# Side-chain swaps in a nanobody against a glutathione S-transferase domain

The target is a glutathione S-transferase domain-containing protein from Pseudomonadota.

Target sequence: MTIRFYDLVGTDQRRMSPYGWRVRMALAHKGLDSEWVPVRFTDKEIIGFSGQKLVPVLVDGDTTIHDSWAIVNHLETAYPDRPSIFGDSGGKALAEFVMHWTNTQVHPHLIKLILGDVFRIVLPEDQSYFRESREKRFGMTLEAFTDQSPERLAAFRAALEPMRLCLASRPYLAGAAPSYADYALFGSLQWARCGSPLKLLDPSDPLYGWRQRLLESFDGMPGKAVGFAA

Starting nanobody, numbered sequentially rather than by an antibody scheme: QVQLQESGGGLVQPGGSLRLSCAASGSILGIYAMGWYRQVPGKERELVATILSDGSTNFADSARGRFTISRGNAKNTVYLQMNNLKPEDTAVYYCWSDEEFFASLETWGQGTQVTVSS

Modelled complex:
């Protein structure tokens, strides 16, 4: 049976979720075929069978899993004969740290830079929901919240310093090959590429080269996704 | 999903001060947005203040300059310091959180009454 993967959709079939991209990279890493089932922000009935309202959701045979971390751990245990998503001993702990670091230390900078651009690629029928829910969260308009100033961009780039320092001496965070530790941050950068033309990384940054290698991975699957030039 | 409990409401004279506290049942470090809303009977809840995980804050015009909001991460508590209170600040004040970044997962407290009266 084909794995079904429920994840957000934007205009032009854009894959517009950082967490969805983490799962998509993990599926590709395991060499697992999947059927993408597009989910709109305002049409959560399609995942009602999961018992909750958040994407991503994965269906693997008779097993339904939600939450990107839970999903990738399922893939690791269910497909032990496929390449490990976490790599060597300790790789899962590394990936978990990078996931939490990304979610708490990187995402706040990133959303201030690009959320206005992301709004423009949300499906028209979802735009009212997107604007209203985010403006309630921020206490201001999306336009007032979004800030693409050189100072804001510099703050985002500075937040990446721990990752940048690690990648100065190796091609991927865990060593010679990519693992979920890389996909944890890459998913957020891929979300940004799909949703915003803003150039987040300077070409001289080791992270630029690292992202380019990941965009070209899996027969170019991430780079071929609808989005903006990196 | 955390649960939220407000405290610190009460009766105060115009010009006075109150400090509202919102205790969370678990860690607030991973919660992206928290804040305070207030409601006068017969009206919709209105924003008073928000604080994001990076410490940035925003205030409704009626509160700006008089109120401050802070996170006590070690105590899993969000505070609203209300100074120079006016009769129009009389309302039930609700603590609010939104845990999920890419979707909305709201939690509301039960509310605490603030009454500003001579």
């Amino acid at each position: 049976m084909t794995i079904r993967f429920y994840d957000l959709v934007g205009t032009d079939q854009r894959r517009m979720s950082p967490y969805g991209w983490r799962v998509r990279m993990a599926l590709a890493h395991k060499g697992l075929d999947s059927e993408w089932v597009p989910v709109r922000f305002t049409d959560k009935e399609i995942i009602g069978f999961s018992g909750q309202k958040l994407v991503p959701v994965l269906v693997d045979g008779d097993t339904t899993i939600h939450d990107s971390w839970a999903i990738v751990n399922h893939l690791e245990t269910a497909y032990p004969d496929r390449p490990s998503i976490f790599g060597d001993s300790g790789g899962k702990a590394l990936a978990e740290f990078v996931m939490h670091w990304t979610n708490t230390q990187v995402h706040p900078h990133l959303i201030k830079l690009i959320l206005g651009d992301v709004f423009r690629i949300v499906l028209p029928e979802d735009q009212s929901y997107f604007r209203e829910s985010r403006e309630k969260r921020f206490g201001m308009t999306l336009e007032a919240f979004t800030d693409q100033s050189p100072e804001r961009l510099a703050a985002f780039r500075a937040a990446l310093e721990p990752m940048r320092l690690c990648l100065a001496s190796r091609p991927y965070l865990a060593g010679a090959a990519p693992s979920y530790a890389d996909y944890a941050l890459f998913g957020s950068l891929q979300w940004a590429r799909c949703g915003s033309p803003l150039k987040l990384l300077d070409p001289s940054d080791p992270l630029y080269g690292w992202r380019q290698r990941l965009l070209e991975s899996f027969d170019g699957m991430p780079g071929k996704a609808v989005g903006f030039a990196a | 999903q955390v649960q939220l409990q407000e405290s610190g409401g009460g009766l105060v004279q115009p010009g006075g001060s109150l400090r509202l506290s919102c205790a969370a049942s678990g860690s607030i470090l991973g919660i992206y947005a928290m804040g305070w809303y207030r409601q006068v009977p017969g009206k919709e809840r209105e924003l008073v203040a928000t604080i994001l995980s990076d410490g940035s804050t925003n205030f409704a015009d009626s509160a700006r300059g008089r109120f401050t909001i802070s996170r006590g991460n070690a105590k899993n508590t969000v505070y609203l310091q209300m100074n120079n209170l006016k009769p129009e600040d009389t309302a039930v004040y609700y603590c609010w959180s939104d845990e999920e970044f890419f979707a909305s997962l709201e939690t509301w407290g039960q509310g605490t009454q603030v009454t500003v009266s001579s």

Every structure here, and every gain, loss or lack of change, is a computed estimate rather than a measurement.

## CDR2 and CDR3

The binder's D54 forms a salt bridge with target K112, and its A103 only grazes the target. What does D54S/A103I do?

Predicted affinity increases, and both swaps are carried forward. S54 gives up the bridge, while I103 settles against target L8, F41, L54 and V55. Covering this hydrophobic patch probably outweighs the lost charge pair.

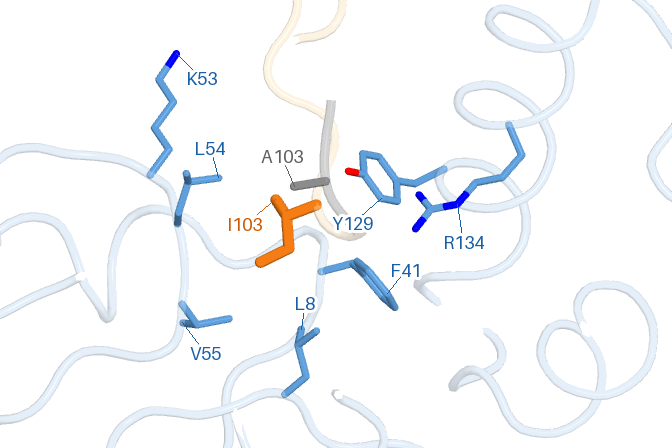
A103I is shown near target L8, F41, L54 and V55, with the old side chain gray, the new one orange and target residues blue. Dashes in these pictures mark polar contacts in a single prediction; the text counts only contacts that most of the models share.

Binder N58 hydrogen-bonds to the backbone of target F138 and G139, E99 lacks a steady contact, and F101 touches target Y19, H107, I111 and W191. How does N58G/E99R/F101G fare?

It is expected to help and becomes the best design so far. R99 reaches target L54, and G101 keeps a backbone bond to target R137. G58 makes little contact, but binder T50 gains bonds to the F138 and G139 backbone, suggesting that glycine lets CDR2 sit closer.

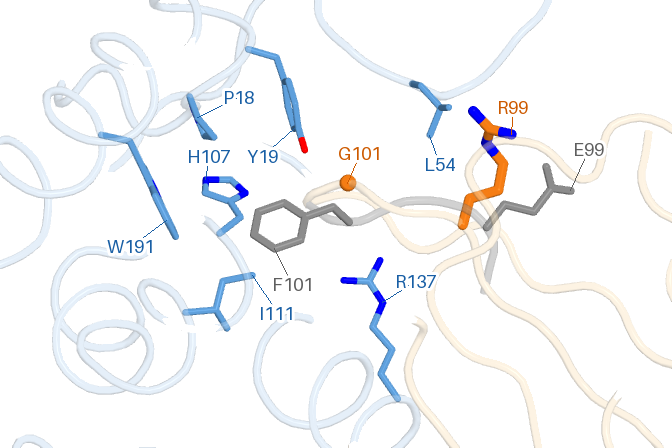
F101G and E99R appear with target Y19, L54, I111, R137 and W191.

Binder S54 now rests on target P108, and S56 brushes target K112. What follows from S54D/S56T?

Predicted affinity increases, and the pair is kept. D54 restores the salt bridge to K112, and T56 hydrogen-bonds to the same lysine. Both plausibly suit its positively charged tip.

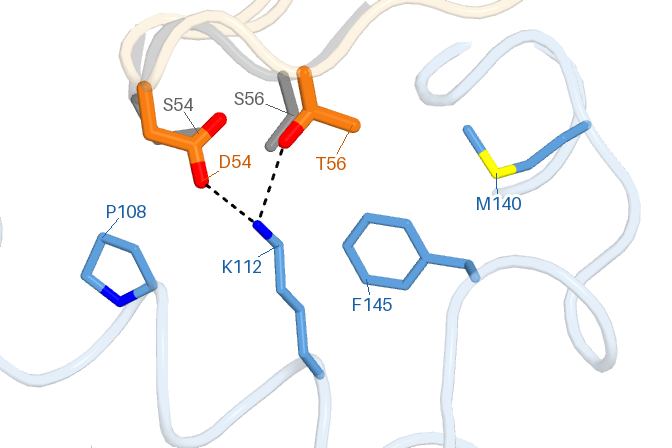
S54D and S56T are shown beside target P108 and K112.

Binder G58 skims target F138, G139 and M140. What happens with G58N alone?

Predicted affinity decreases sharply, so glycine stays. N58 bonds to the G139 backbone, but binder T50 loses its bonds to F138 and G139, and binder L52 leaves target F145. The added side chain apparently costs its neighbors more than it contributes.

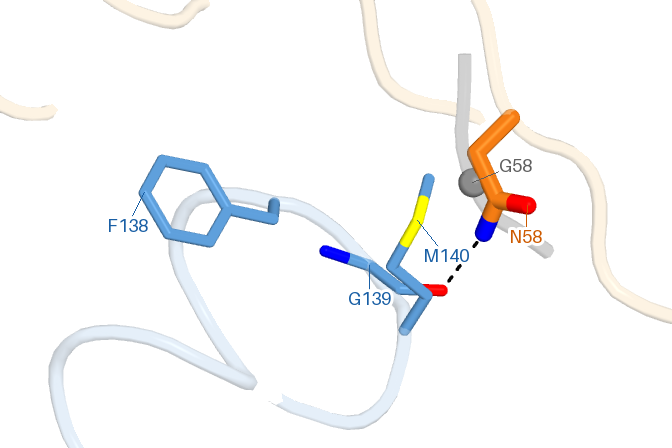
G58N is drawn with target F138, G139 and M140.

## Around target K136 and R137

Binder T50 bonds to the backbone of target R137 through G139, T57 grazes target F138 and M140, and W96 lies against target K136 and R137. What does T50S/T57S/W96L do?

It is expected to hurt badly and is dropped. The binder shifts, S50 misses the G139 bond, and S57 and L96 make only glancing contact. Smaller side chains may loosen the fit, though no one swap can be blamed.

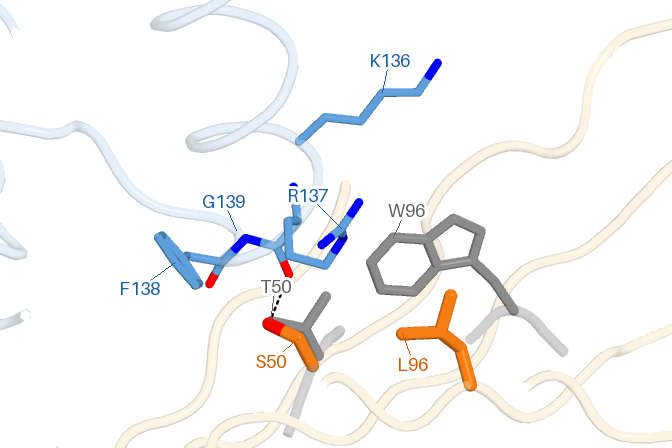
T50S and W96L appear along target K136 through G139.

The binder's F102 nestles among target L8, S17, P18, F41 and W191. What if it changes along with W96, in W96Q/F102Q?

A large decrease in predicted affinity rules out the pair. Q96 hardly reaches target R137, and Q102 trades the ring's packing for a bond to the target's M16 backbone. A polar amide is probably a poor match for that mostly hydrophobic pocket.

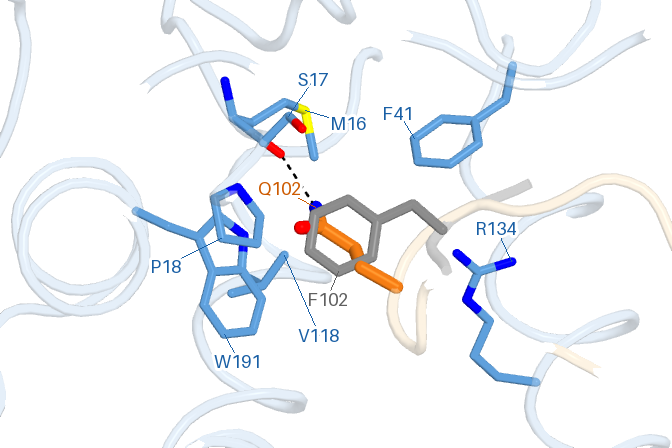
F102Q is shown among target M16, P18, F41 and W191.

Binder L105 leans on target K53 and L54. How does W96Q/L105I compare with the best design so far?

Predicted affinity is about the same, and neither swap is adopted. I105 keeps both contacts, while Q96 has no lasting partner. The tryptophan therefore seems dispensable, unless I105 compensates, which points toward F102Q in the previous trial.

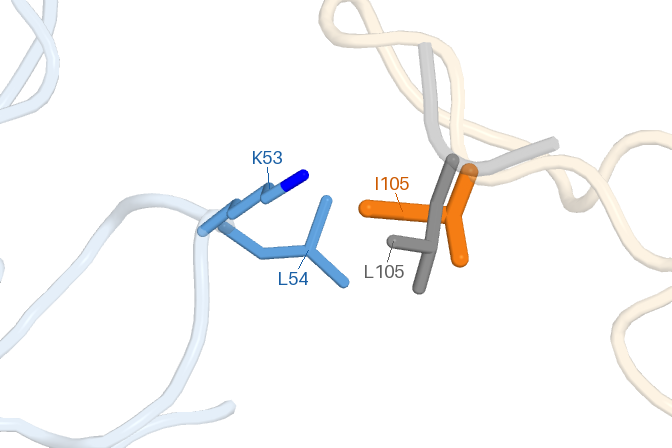
L105I is drawn beside target K53 and L54.

With binder T50 bonded to the target backbone and W96 against target K136 and R137, what comes of T50W/W96E?

Predicted affinity decreases greatly, and the pair is discarded. No reliable binding arrangement emerges, so contacts cannot explain the result. Tryptophan may simply be too bulky for the threonine's place.

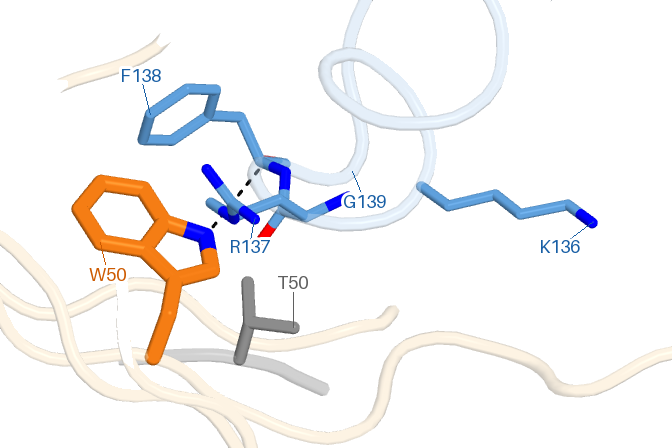
T50W appears with target K136 through G139.

Binder L52, in CDR2, covers target R137, F138 and F145. What is the effect of L52A/W96T?

This trial is expected to hurt severely and is set aside, with no dependable placement of the binder. Since W96 can be replaced in at least one setting, losing leucine's hydrophobic bulk is the likelier cause.

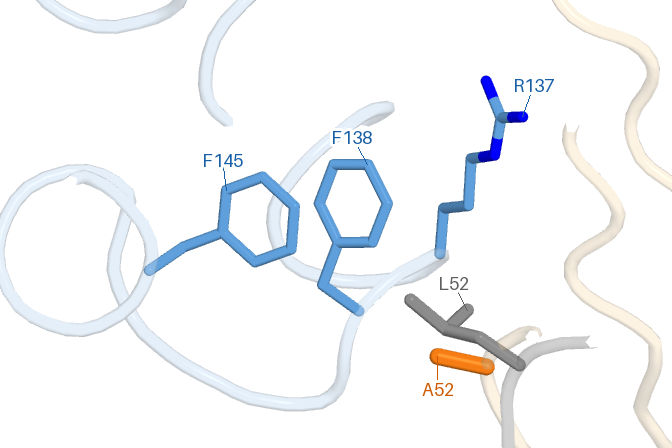
L52A is shown with target R137, F138 and F145.

## The loops facing target R137 and the F41 pocket

Binder Y32, in CDR1, touches target R137, while F102 occupies the pocket around target F41. What does Y32F/F102I change?

Predicted affinity holds roughly steady, so the best design so far stands. F32 still meets R137, and I102 retains target L8 and F41 and the backbone bond to target R134. The pocket appears to accept a hydrophobic side chain without a ring.

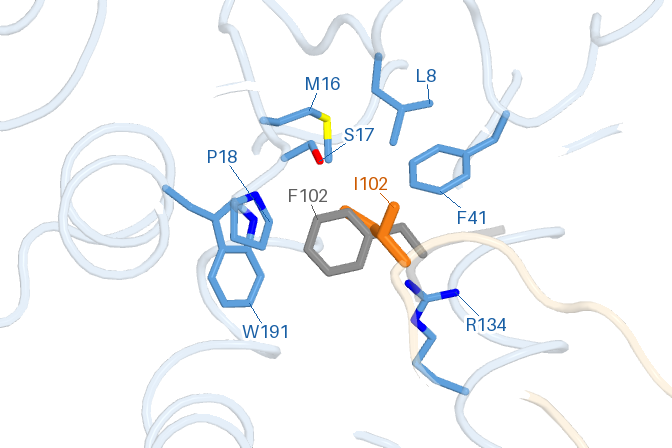
F102I is drawn among target L8, P18, F41, R134 and W191.

The binder's D98 forms a salt bridge with target R137. How does D98W fare?

Predicted affinity decreases steeply, and aspartate stays. The complex cannot be modelled with confidence. Lost charge pairing and added bulk are both plausible causes.

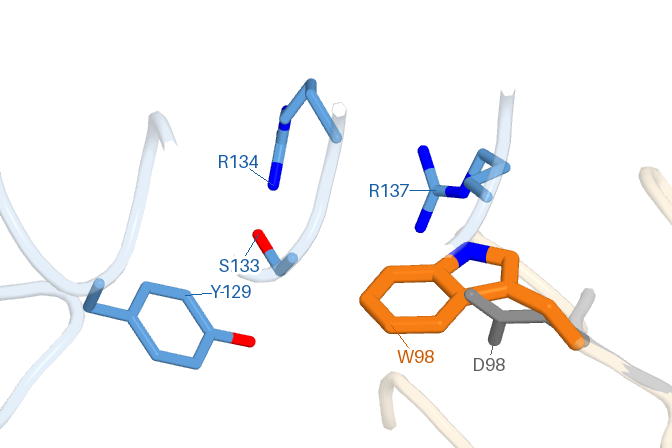
D98W, laid onto the earlier design's pose, appears near target Y129, S133, R134 and R137.

Binder A33 just reaches target R137, and L52 lies on target R137, F138 and F145. What about A33T/L52F?

The pair is expected to hurt greatly and is not kept. The binder's position becomes uncertain, leaving no contacts to interpret. Both side chains grow, so crowding is one possibility.

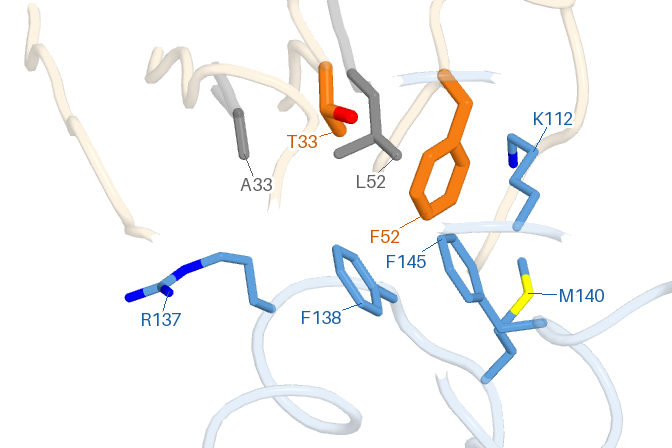
L52F and A33T are shown with target R137, F138 and F145.

What happens when D98Q puts a neutral amide in place of the binder's salt bridge to target R137?

Predicted affinity decreases, though less than with tryptophan, and D98 remains. Q98 touches and hydrogen-bonds to R137, while binder E100 loses its bond to target Y19. A neutral partner seems only a partial substitute for the negative charge.

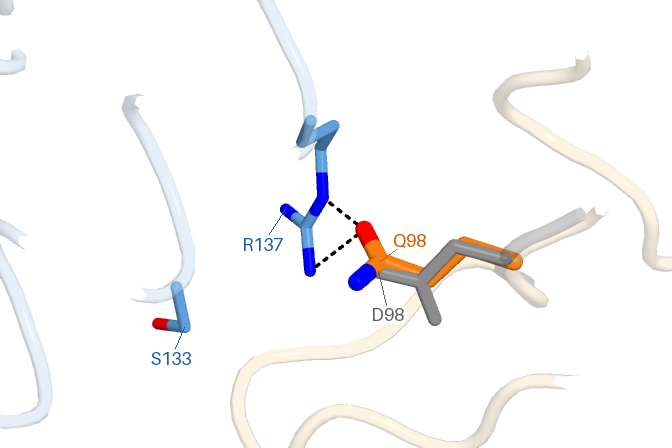
D98Q is drawn beside target S133 and R137.

Binder A33 and G58 make only light contact, and G101 bonds to target R137 through its backbone. What does A33L/G58S/G101S do?

It is expected to hurt considerably and is rejected. L33 meets target R137 and F138, S58 bonds to target G139, and S101 touches target I111. However, the binder shifts, its T50 loses the G139 bond, and its L52 leaves F138. The extra bulk probably displaces better interactions.

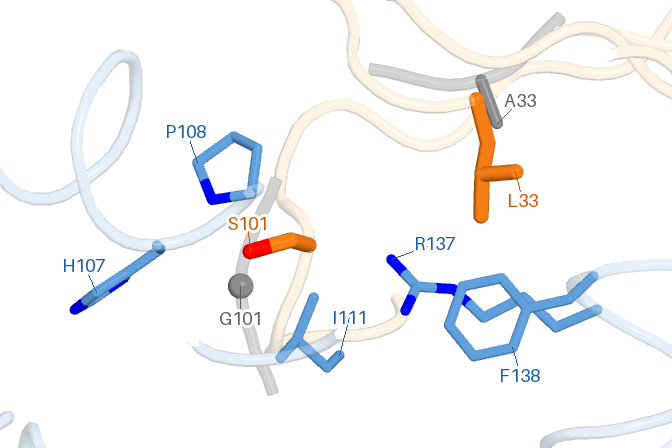
G101S and A33L appear with target I111, R137 and F138, with the old binder laid onto the new pose.

Binder T56 hydrogen-bonds to target K112, and G58 skims target G139. What results from T56S/G58S?

Predicted affinity decreases sharply, and neither swap survives. S56 keeps the lysine bond, while S58 bonds to G139 and binder T50 no longer does. This echoes G58N and suggests that position 58 is responsible.

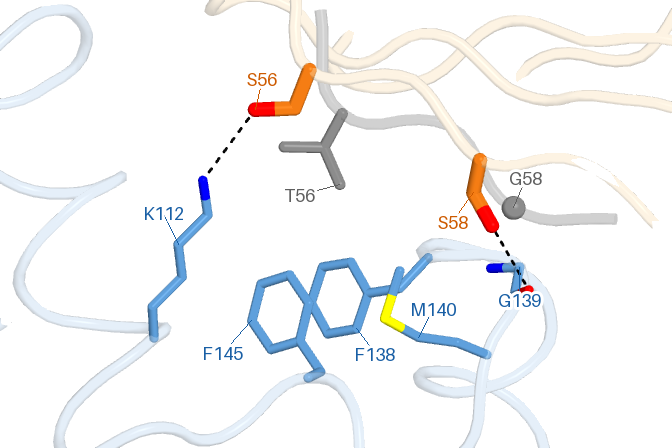
G58S and T56S are shown near target K112, F138, G139 and M140.

Binder D98 pairs with target R137, and F102 fills the pocket by target F41. How does D98R/F102A turn out?

It is expected to hurt badly and is dropped. The binder adopts a different pose, with R98 bonding to the R137 backbone but bringing two positive charges together, and A102 making no stable contact. Repulsion and an emptied pocket could both contribute.

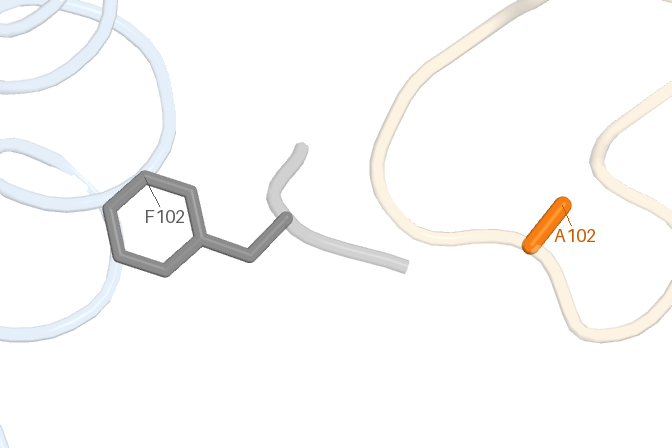
F102A is shown with the old binder laid onto the new pose and no target residue near enough to draw.

## CDR1 beside the interface

The binder's I31 has no consistent contact with the target. What does I31L do?

Predicted affinity increases, and the swap is kept. L31 has no steady partner either, so the contacts do not explain the gain.

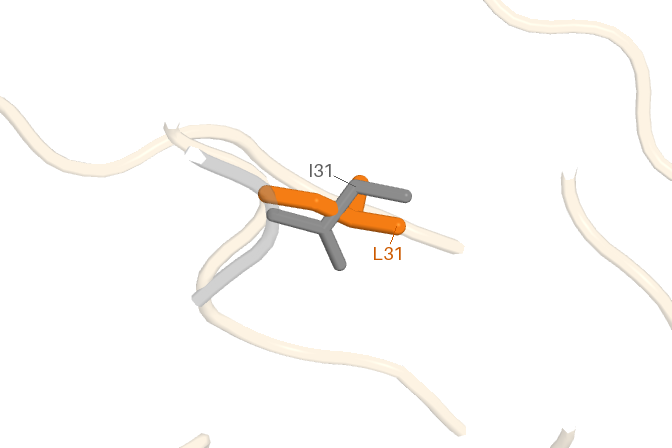
I31L is shown with no target residue close enough to draw.

## The whole interface

The overall best design carries I31L/S56T/N58G/E99R/F101G/A103I. Its predicted affinity is far higher than the starting nanobody's, and its interface is modelled with confidence.

Final sequence: QVQLQESGGGLVQPGGSLRLSCAASGSILGLYAMGWYRQVPGKERELVATILSDGTTGFADSARGRFTISRGNAKNTVYLQMNNLKPEDTAVYYCWSDREGFISLETWGQGTQVTVSS

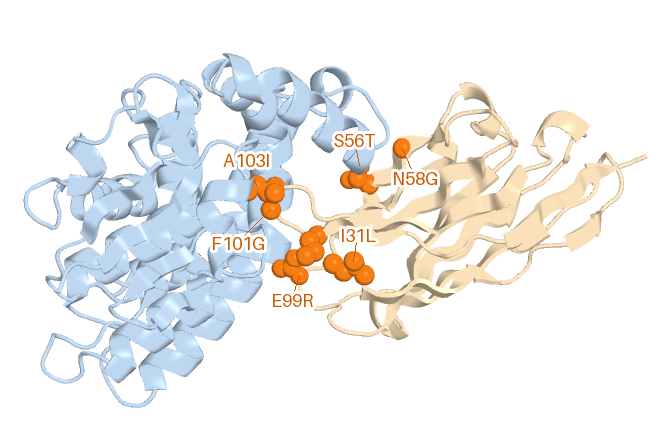
The final complex shows the target in pale blue, the binder in pale orange and side chains that differ from the start as orange spheres.

The predictions favor a binder that fits closely along target K136 through G139. On the binder, that means a negative charge at 98 for target R137, threonine at 50 for backbone hydrogen bonds, leucine at 52 against target F138 and F145, and glycine at 58, apparently to leave room. They also favor hydrophobic side chains at binder 102, for the pocket by target L8 and F41, and at 103, near target L54, with binder D54 and T56 together engaging target K112.

Binder positions 32, 96 and 105 appear to tolerate some swaps. The predictions disfavor removing or reversing the charge at 98 and adding a side chain at 58. Judging only from combined swaps, they also disfavor a polar or tiny residue at 102, extra bulk at 33, and a change of size at 50 or 52.